# Nanobody edits against Cas8a1/Cst1

The target is CRISPR-associated protein Cas8a1/Cst1, subtype I-B/TNEAP, from Thermoanaerobacter sp. YS13.

Target sequence, possibly a single domain: MDEKWLWKMYFFGQELKKKFLSSKAENKITSLAYRLISALRIGDVNTFMNLIIRTYMSYNMEVPALFVSCINDRDNFCALGYSFVNGLLGTKKDEGVENSEEVVDNE

Starting nanobody, numbered sequentially: QVQLVESGGGLVRPGGSLRLSCAASGSTGSILLMGWYRQAPGKQRELVARILDGGGTNYADSVKGRFTISRDNAKNAVYLQMNSLKPEDTAVYYCNAYERGKNFNKYWGQGTQVTVSS

The predicted pose of the binder on its target:
């Protein structure tokens, strides 16, 4: 897996975070992150993508083509999905071990 | 491979109504999201309405209260009821779908012309 895809997913998470903040809906960030992590823990790509599409719809956003390409890489779905969640939560950690472990444990 | 075929476009006077239909064929998976986009000459394609397989909907502000999206999951079909049409609604209307199969894939129809003119 090319590490640039992890950075891109993190960036998409940060861009969505900006939408929550600009709409004064920052209180919903943690709830969304929890639901995404729950889907990631069991490899439920369908629930993950339903949440993503529904959330992007609520902000009149289109899911980026690169995001869809990353999710279609099913062997790397969990790593890429956790990188997105880390971006959404606003952590500045690299994709490495800390990102993976912290995302699983984080509120 | 999914093919989307739109129908129901045409010429209508302001205040009139049209109903667009789009049927998906060739799907080997489930169709998660279906919707309608439109493009007027010289403008970028814009969202009109979208509907999830579970029924959640999203509308552009310019069409809220006038347009209604609905869906028949058994037929893999989506419908757009357009009421109180205005000249500003003149555009080519494109059906769009996200299919969940082995991969998530996005498909577009060929478009159907809607013209609102006296």
């Amino acid at each position: 897996m090319d590490e640039k895809w992890l950075w891109k997913m993190y960036f998409f998470g940060q861009e969505l975070k900006k939408k929550f903040l600009s709409s004064k809906a920052e209180n919903k960030i943690t709830s969304l992150a929890y639901r995404l992590i729950s889907a990631l823990r069991i490899g439920d790509v369908n629930t993950f993508m339903n949440l993503i599409i529904r959330t992007y719809m609520s902000y009149n956003m289109e899911v980026p083509a690169l995001f869809v390409s990353c999710i279609n890489d099913r062997d790397n779905f969990c790593a890429l999905g956790y990188s997105f969640v880390n971006g959404l939560l606003g952590t500045k950690k690299d994709e490495g071990v800390e990102n993976s472990e912290e995302v699983v444990d984080n509120e | 491979q999914v093919q989307l075929v739109e129908s129901g476009g045409g010429l209508v006077r302001p205040g009139g109504s049209l109903r667009l239909s789009c049927a998906a064929s060739g799907s080997t998976g489930s169709i998660l999201l279906m919707g309608w986009y439109r493009q007027a000459p010289g403008k970028q394609r814009e969202l009109v309405a979208r509907i999830l397989d579970g029924g959640g909907t999203n509308y552009a502000d310019s069409v809220k209260g006038r347009f209604t999206i609905s869906r028949d999951n058994a037929k893999n079909a989506v419908y757009l009821q357009m009421n109180s049409l205005k000249p500003e609604d003149t555009a080519v209307y494109y059906c769009n779908a996200y299919e969940r199969g082995k991969n998530f894939n996005k498909y577009w129809g060929q478009g159907t012309q809607v013209t609102v003119s006296s």

All structures and binding outcomes here come from prediction rather than measurement.

## Position 104 and accompanying edits

Step 1 tries L52D and F104H; predicted binding drops. The binder's Leu52, in CDR2, packs against target Arg54 and Met57. Its Phe104, in CDR3, rests on target Val45, Met49 and Ile71, with a backbone hydrogen bond to Asn72. Both edits make a hydrophobic contact more polar, but the variant cannot be placed reliably, so the cause is uncertain.

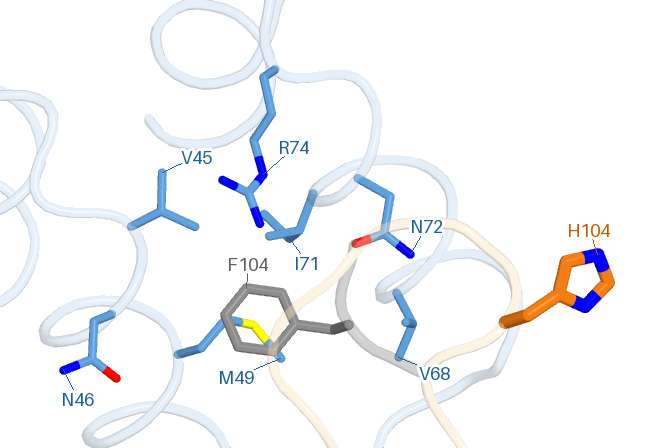
F104H is overlaid on the earlier pose, with the old side chain gray, the new one orange and target residues, including Val45, Met49 and Ile71, blue. Only one of the repeated predictions is pictured each time, with dashes for its possible hydrogen bonds; the description keeps to bonds found in a majority of the models.

In step 2, the effect of L32M and F104H is to reduce modelled binding. The binder's Leu32, in CDR1, lies against target Asn50 and Ile53. Methionine is more flexible, but with no dependable pose, neither edit can be singled out. The starting design stays.

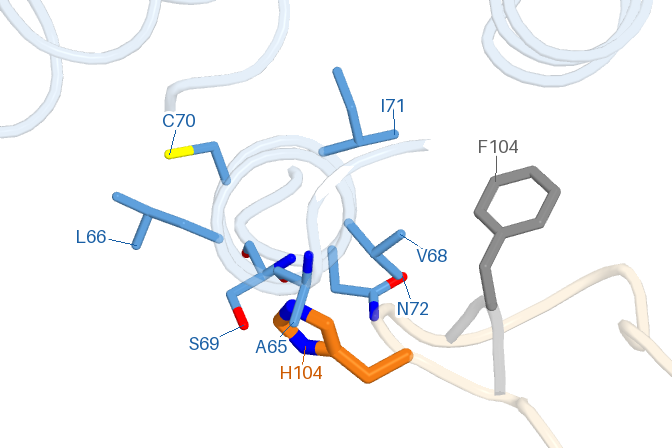
F104H is overlaid on the earlier pose, with target Val68, Ile71 and Asn72.

Step 3, R100S with F104H, is predicted to be strongly affinity-enhancing. The binder's Arg100 packs on target Asn46, whereas Ser100 only grazes it. His104 keeps the phenylalanine's contacts and also packs against and hydrogen-bonds to Asn46. Binder Gly101 gains a backbone hydrogen bond to Asn46, Asp53 a salt bridge to target Arg54, and Tyr98 contact with Ile53, while binder Asn103 leaves Asn72. Since F104H also appears in both earlier steps, a plausible inference is that the small serine gives histidine access to Asn46. Both edits carry forward.

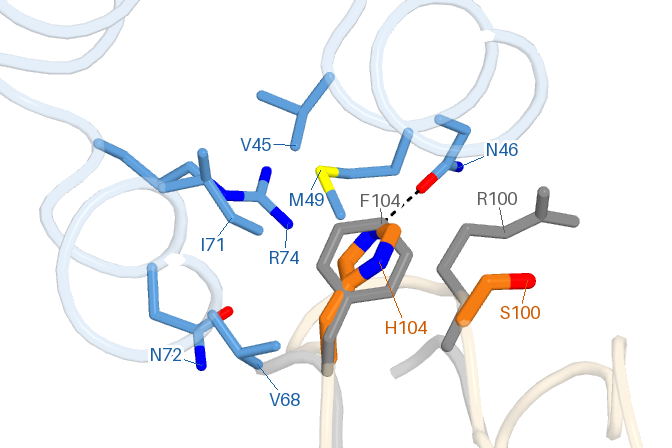
F104H and R100S are shown with target Val45, Asn46, Met49 and Ile71.

## CDR2 and the target's Met57

With L33H, N58H and Y98I in step 4, computed binding goes down sharply. The binder's Leu33 lightly touches target Ile53 and Met57, Asn58 rests on Met57, and Tyr98 spans Ile53 and Val68. Isoleucine may be too short for that span, but no reliable pose emerges to test this, and the edits are dropped.

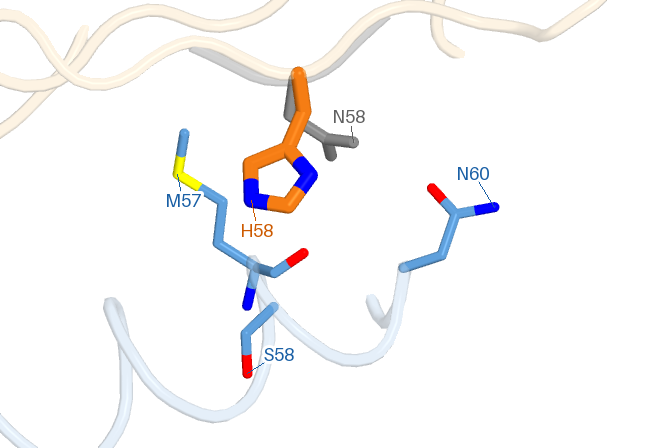
N58H is overlaid on the earlier pose, with target Met57, Ser58 and Asn60.

For L52M, G56P and K106Y in step 5, the predicted change in binding is an increase. Binder Met52 keeps the leucine's contacts with target Arg54 and Met57 and also reaches Ile53. Pro56, like the glycine, only brushes Met57. In CDR3, Tyr106 retains the lysine's hydrogen bond to the target's Val63 backbone and adds packing on Val68. The extra hydrophobic contact may outweigh the losses: binder Arg50's salt bridge to Glu62, Asp53's to Arg54, and Asn58's packing on Met57. All three edits carry forward, with individual contributions unresolved.

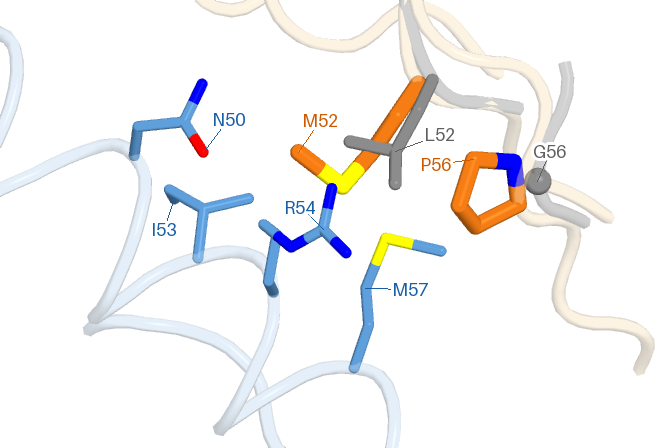
L52M and G56P are shown with target Ile53, Arg54 and Met57.

## CDR1 and the middle of CDR3

Step 6 tries L32F and H104F; modelled binding falls steeply, and no dependable pose remains. Phenylalanine at binder position 104 cannot form the histidine's side-chain hydrogen bond to target Asn46, and at position 32 it may crowd target Asn50 and Ile53. Neither edit is kept.

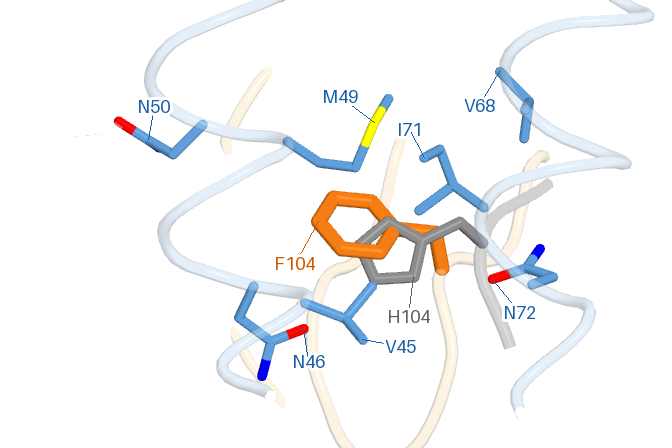
H104F is shown with target Val45, Asn46, Met49 and Ile71.

In step 7, the effect of G101L and Y106L is to reduce predicted binding greatly. Binder Gly101 makes backbone hydrogen bonds to target Asn46 and Arg74; Leu101 keeps only the first and packs on Asn46. Leu106 contacts target Ala65 and Val68 but cannot bond to the Val63 backbone. Binder Arg50 regains its Glu62 salt bridge and Tyr98 reaches Met49, while Leu32 leaves Asn50. The new contacts apparently do not repay the lost hydrogen bonds, and the step 5 design stays.

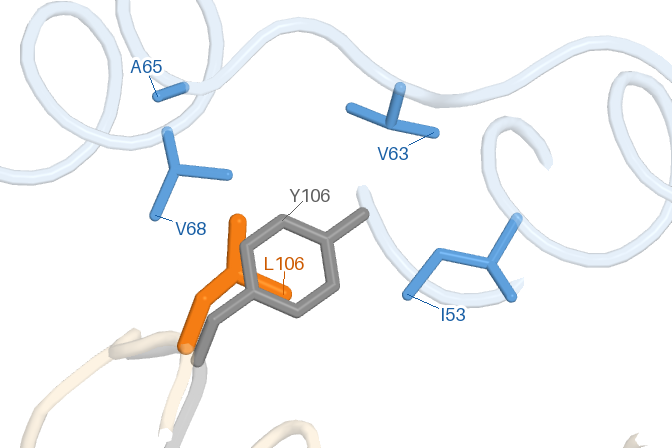
Y106L is shown with target Val63, Ala65 and Val68.

Step 8, L32I with N103Q, is computed to be affinity-enhancing. Binder Ile32 keeps the leucine's contact with target Ile53 but not Asn50, and Leu33 loses packing on Met57. Binder Asn103 only skims target Asn72 and Arg74, whereas the longer Gln103 settles against Asn72. That reach may help, though the contacts explain the gain only partly. Both edits enter the best design so far.

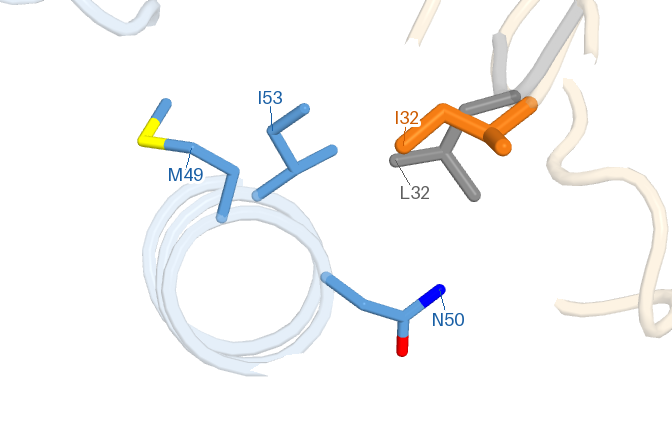
L32I is shown with target Met49, Asn50 and Ile53.

With L33P, T57L and G101E in step 9, predicted binding goes down sharply, and the variant has no trustworthy placement. Binder Leu33 packs on target Ile53, Thr57 grazes Met57, and Gly101 bonds through its backbone to Arg74. Proline restricts the backbone, and replacing glycine removes flexibility, so either loop could be distorted. The edits are dropped.

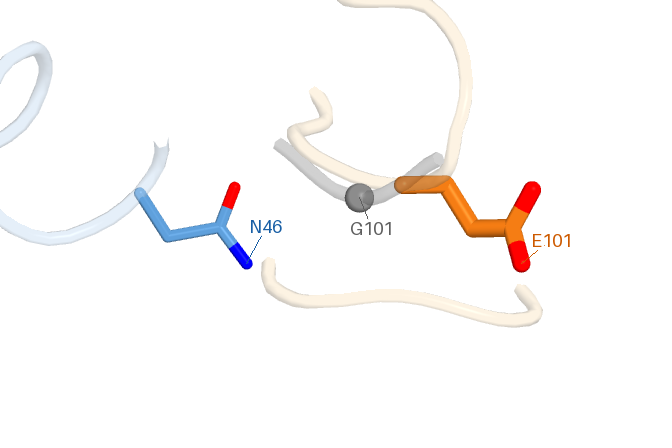
G101E is shown with target Asn46.

## Position 106 and the target's Val63 and Val68

For K102S and Y106E in step 10, the modelled change in binding is a large decrease, without a reliable pose. Binder Lys102 bonds to target Arg74 through its backbone, which serine could also do. Glutamate at 106 lacks both the ring that covers target Val68 and a side-chain donor for the Val63 backbone, making it the likelier cause. Neither edit is kept.

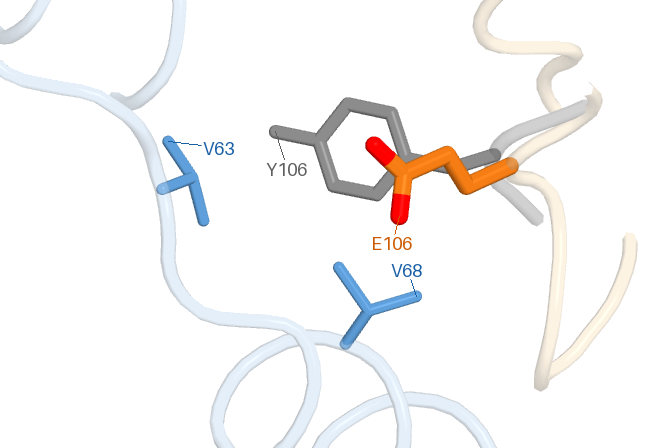
Y106E is overlaid on the earlier pose, with target Val63 and Val68.

Step 11 tries R50F and Y106G; predicted binding drops heavily, and the pose is uncertain. Binder Arg50, in CDR2, lies along target Met57 and hydrogen-bonds to the Met61 backbone. Phenylalanine cannot make that bond, and glycine removes the side chain at 106 altogether. Both edits are discarded.

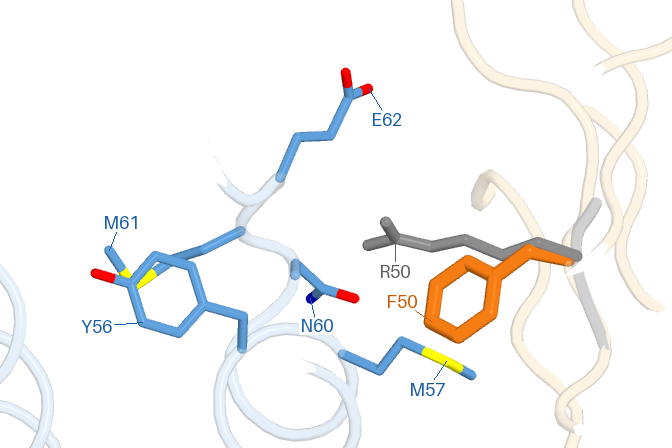
R50F is overlaid on the earlier pose, with target Met57, Met61 and Glu62.

In step 12, the effect of G29S and Y106Q is to reduce computed binding greatly, again without a dependable pose. Binder Gly29, in CDR1, has no steady target contact. Glutamine can donate a hydrogen bond but lacks tyrosine's ring, suggesting that packing on target Val68 matters, although G29S could alter the loop. Neither edit carries forward.

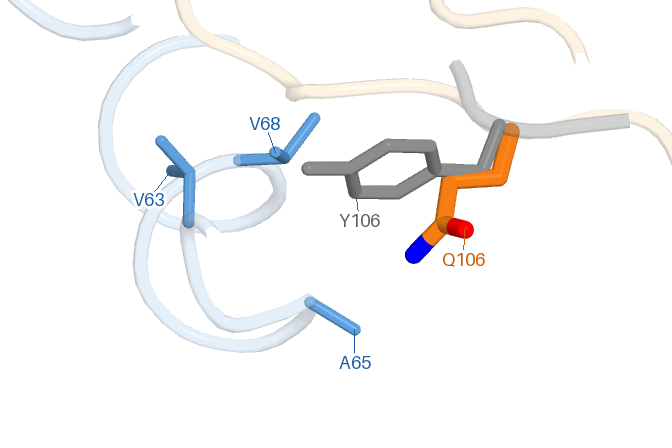
Y106Q is overlaid on the earlier pose, with target Val63, Ala65 and Val68.

Step 13, combining N58K, H104F and Y106E, is predicted to be strongly affinity-reducing. In the best design so far, binder Asn58 packs on target Met57 and hydrogen-bonds to Asn60. These edits put that bond at risk, along with those to target Asn46 and Val63. The variant cannot be placed with confidence and is set aside.

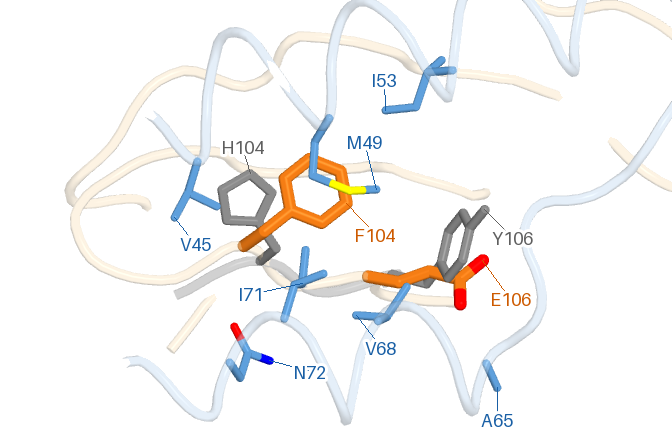
H104F and Y106E are shown with target Val45, Met49, Val68 and Ile71.

## The CDR2 and CDR3 contact surfaces

With R50L and M52W in step 14, modelled binding goes down steeply, with no reliable pose. Leucine at binder position 50 cannot bond to the target's Met61 backbone. Rigid, bulky tryptophan may fit poorly where flexible Met52 follows target Ile53, Arg54 and Met57. Neither edit is kept.

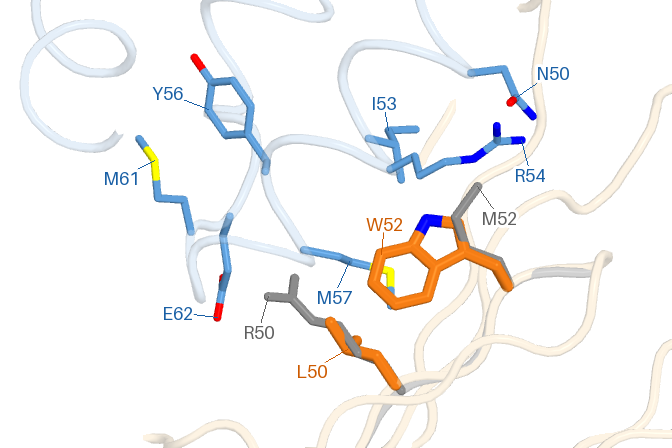
M52W and R50L are overlaid on the earlier pose, with target Ile53, Arg54, Met57 and Met61.

For G101E and Y106A in step 15, the predicted change in binding is a large decrease, and placement is uncertain. Alanine gives up the tyrosine's hydrogen bond to target Val63 and probably its reach to Val68. Glutamate at 101 might pair with target Arg74, but neither variant carrying it shows a benefit. Both edits are dropped.

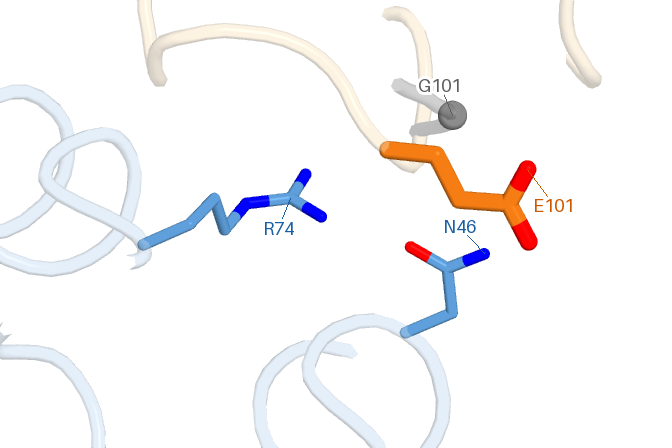
G101E is overlaid on the earlier pose, with target Asn46 and Arg74.

Step 16 tries T57A, Y98L and S100R; predicted binding falls sharply. Binder Ala57, like the threonine, hardly touches target Met57. Leu98 keeps target Ile53 but loses Val68. Ser100 hydrogen-bonds to target Asn46 in the best design so far, whereas Arg100 only packs there. Binder His104 loses its Asn46 bond and Val45 contact, and Gly101 its Arg74 bond. This fits the inference that arginine obstructs the histidine, though Y98L may contribute. The edits are not kept.

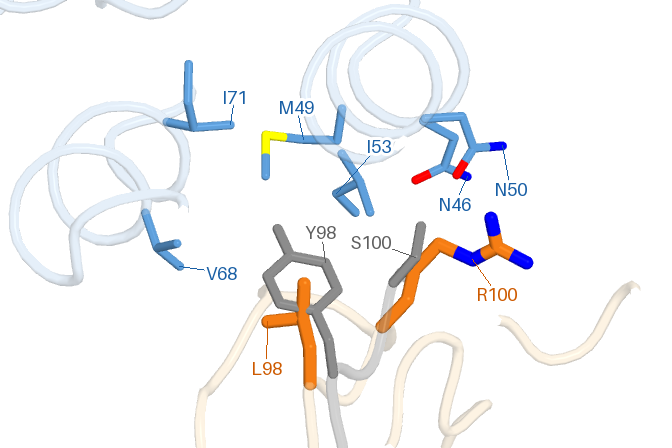
Y98L and S100R are shown with target Asn46, Ile53 and Val68.

## The resulting interface

The best design overall comes from step 8 and carries L32I, L52M, G56P, R100S, N103Q, F104H and K106Y. It has a confidently modelled interface and is predicted to bind far better than the start.

Final sequence: QVQLVESGGGLVRPGGSLRLSCAASGSTGSIILMGWYRQAPGKQRELVARIMDGGPTNYADSVKGRFTISRDNAKNAVYLQMNSLKPEDTAVYYCNAYESGKQHNYYWGQGTQVTVSS

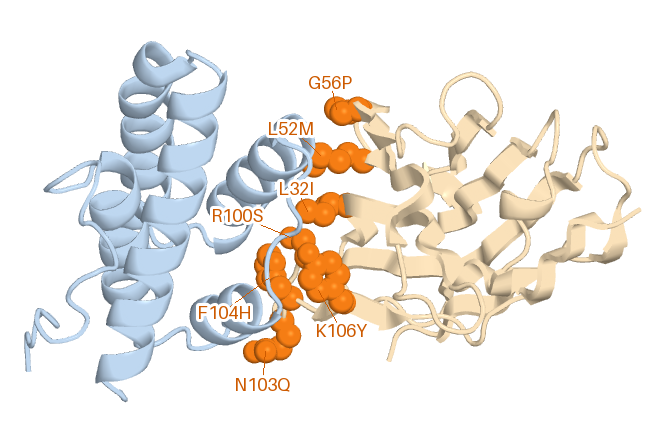
The final complex shows the target in pale blue, the binder in pale orange and the side chains that differ from the start as orange spheres.

The predictions favor hydrophobic packing combined with well-placed hydrogen bonds, though no edit is tested alone. In the binder's CDR3, they favor a small polar Ser100 with His104: both bond to target Asn46, and the histidine also covers Val45, Met49 and Ile71. Gly101 and Lys102 offer their backbones to target Arg74, and Gln103 reaches Asn72. Tyrosines suit positions 98 and 106, the first spanning target Ile53 and Val68, the second covering Val68 while bonding to Val63.

Around target Ile53 and Met57, the predictions favor moderately sized hydrophobic side chains at binder positions 32, 33 and 52. Binder Arg50, Asn58 and framework Tyr37 supply hydrogen bonds to the target's Met61 backbone, Asn60 and Glu62, respectively.

The predictions argue against arginine at binder position 100 alongside His104, replacements for Gly101, large aromatics at 32 or 52, and side chains at 50 or 106 that give up hydrogen bonding or packing.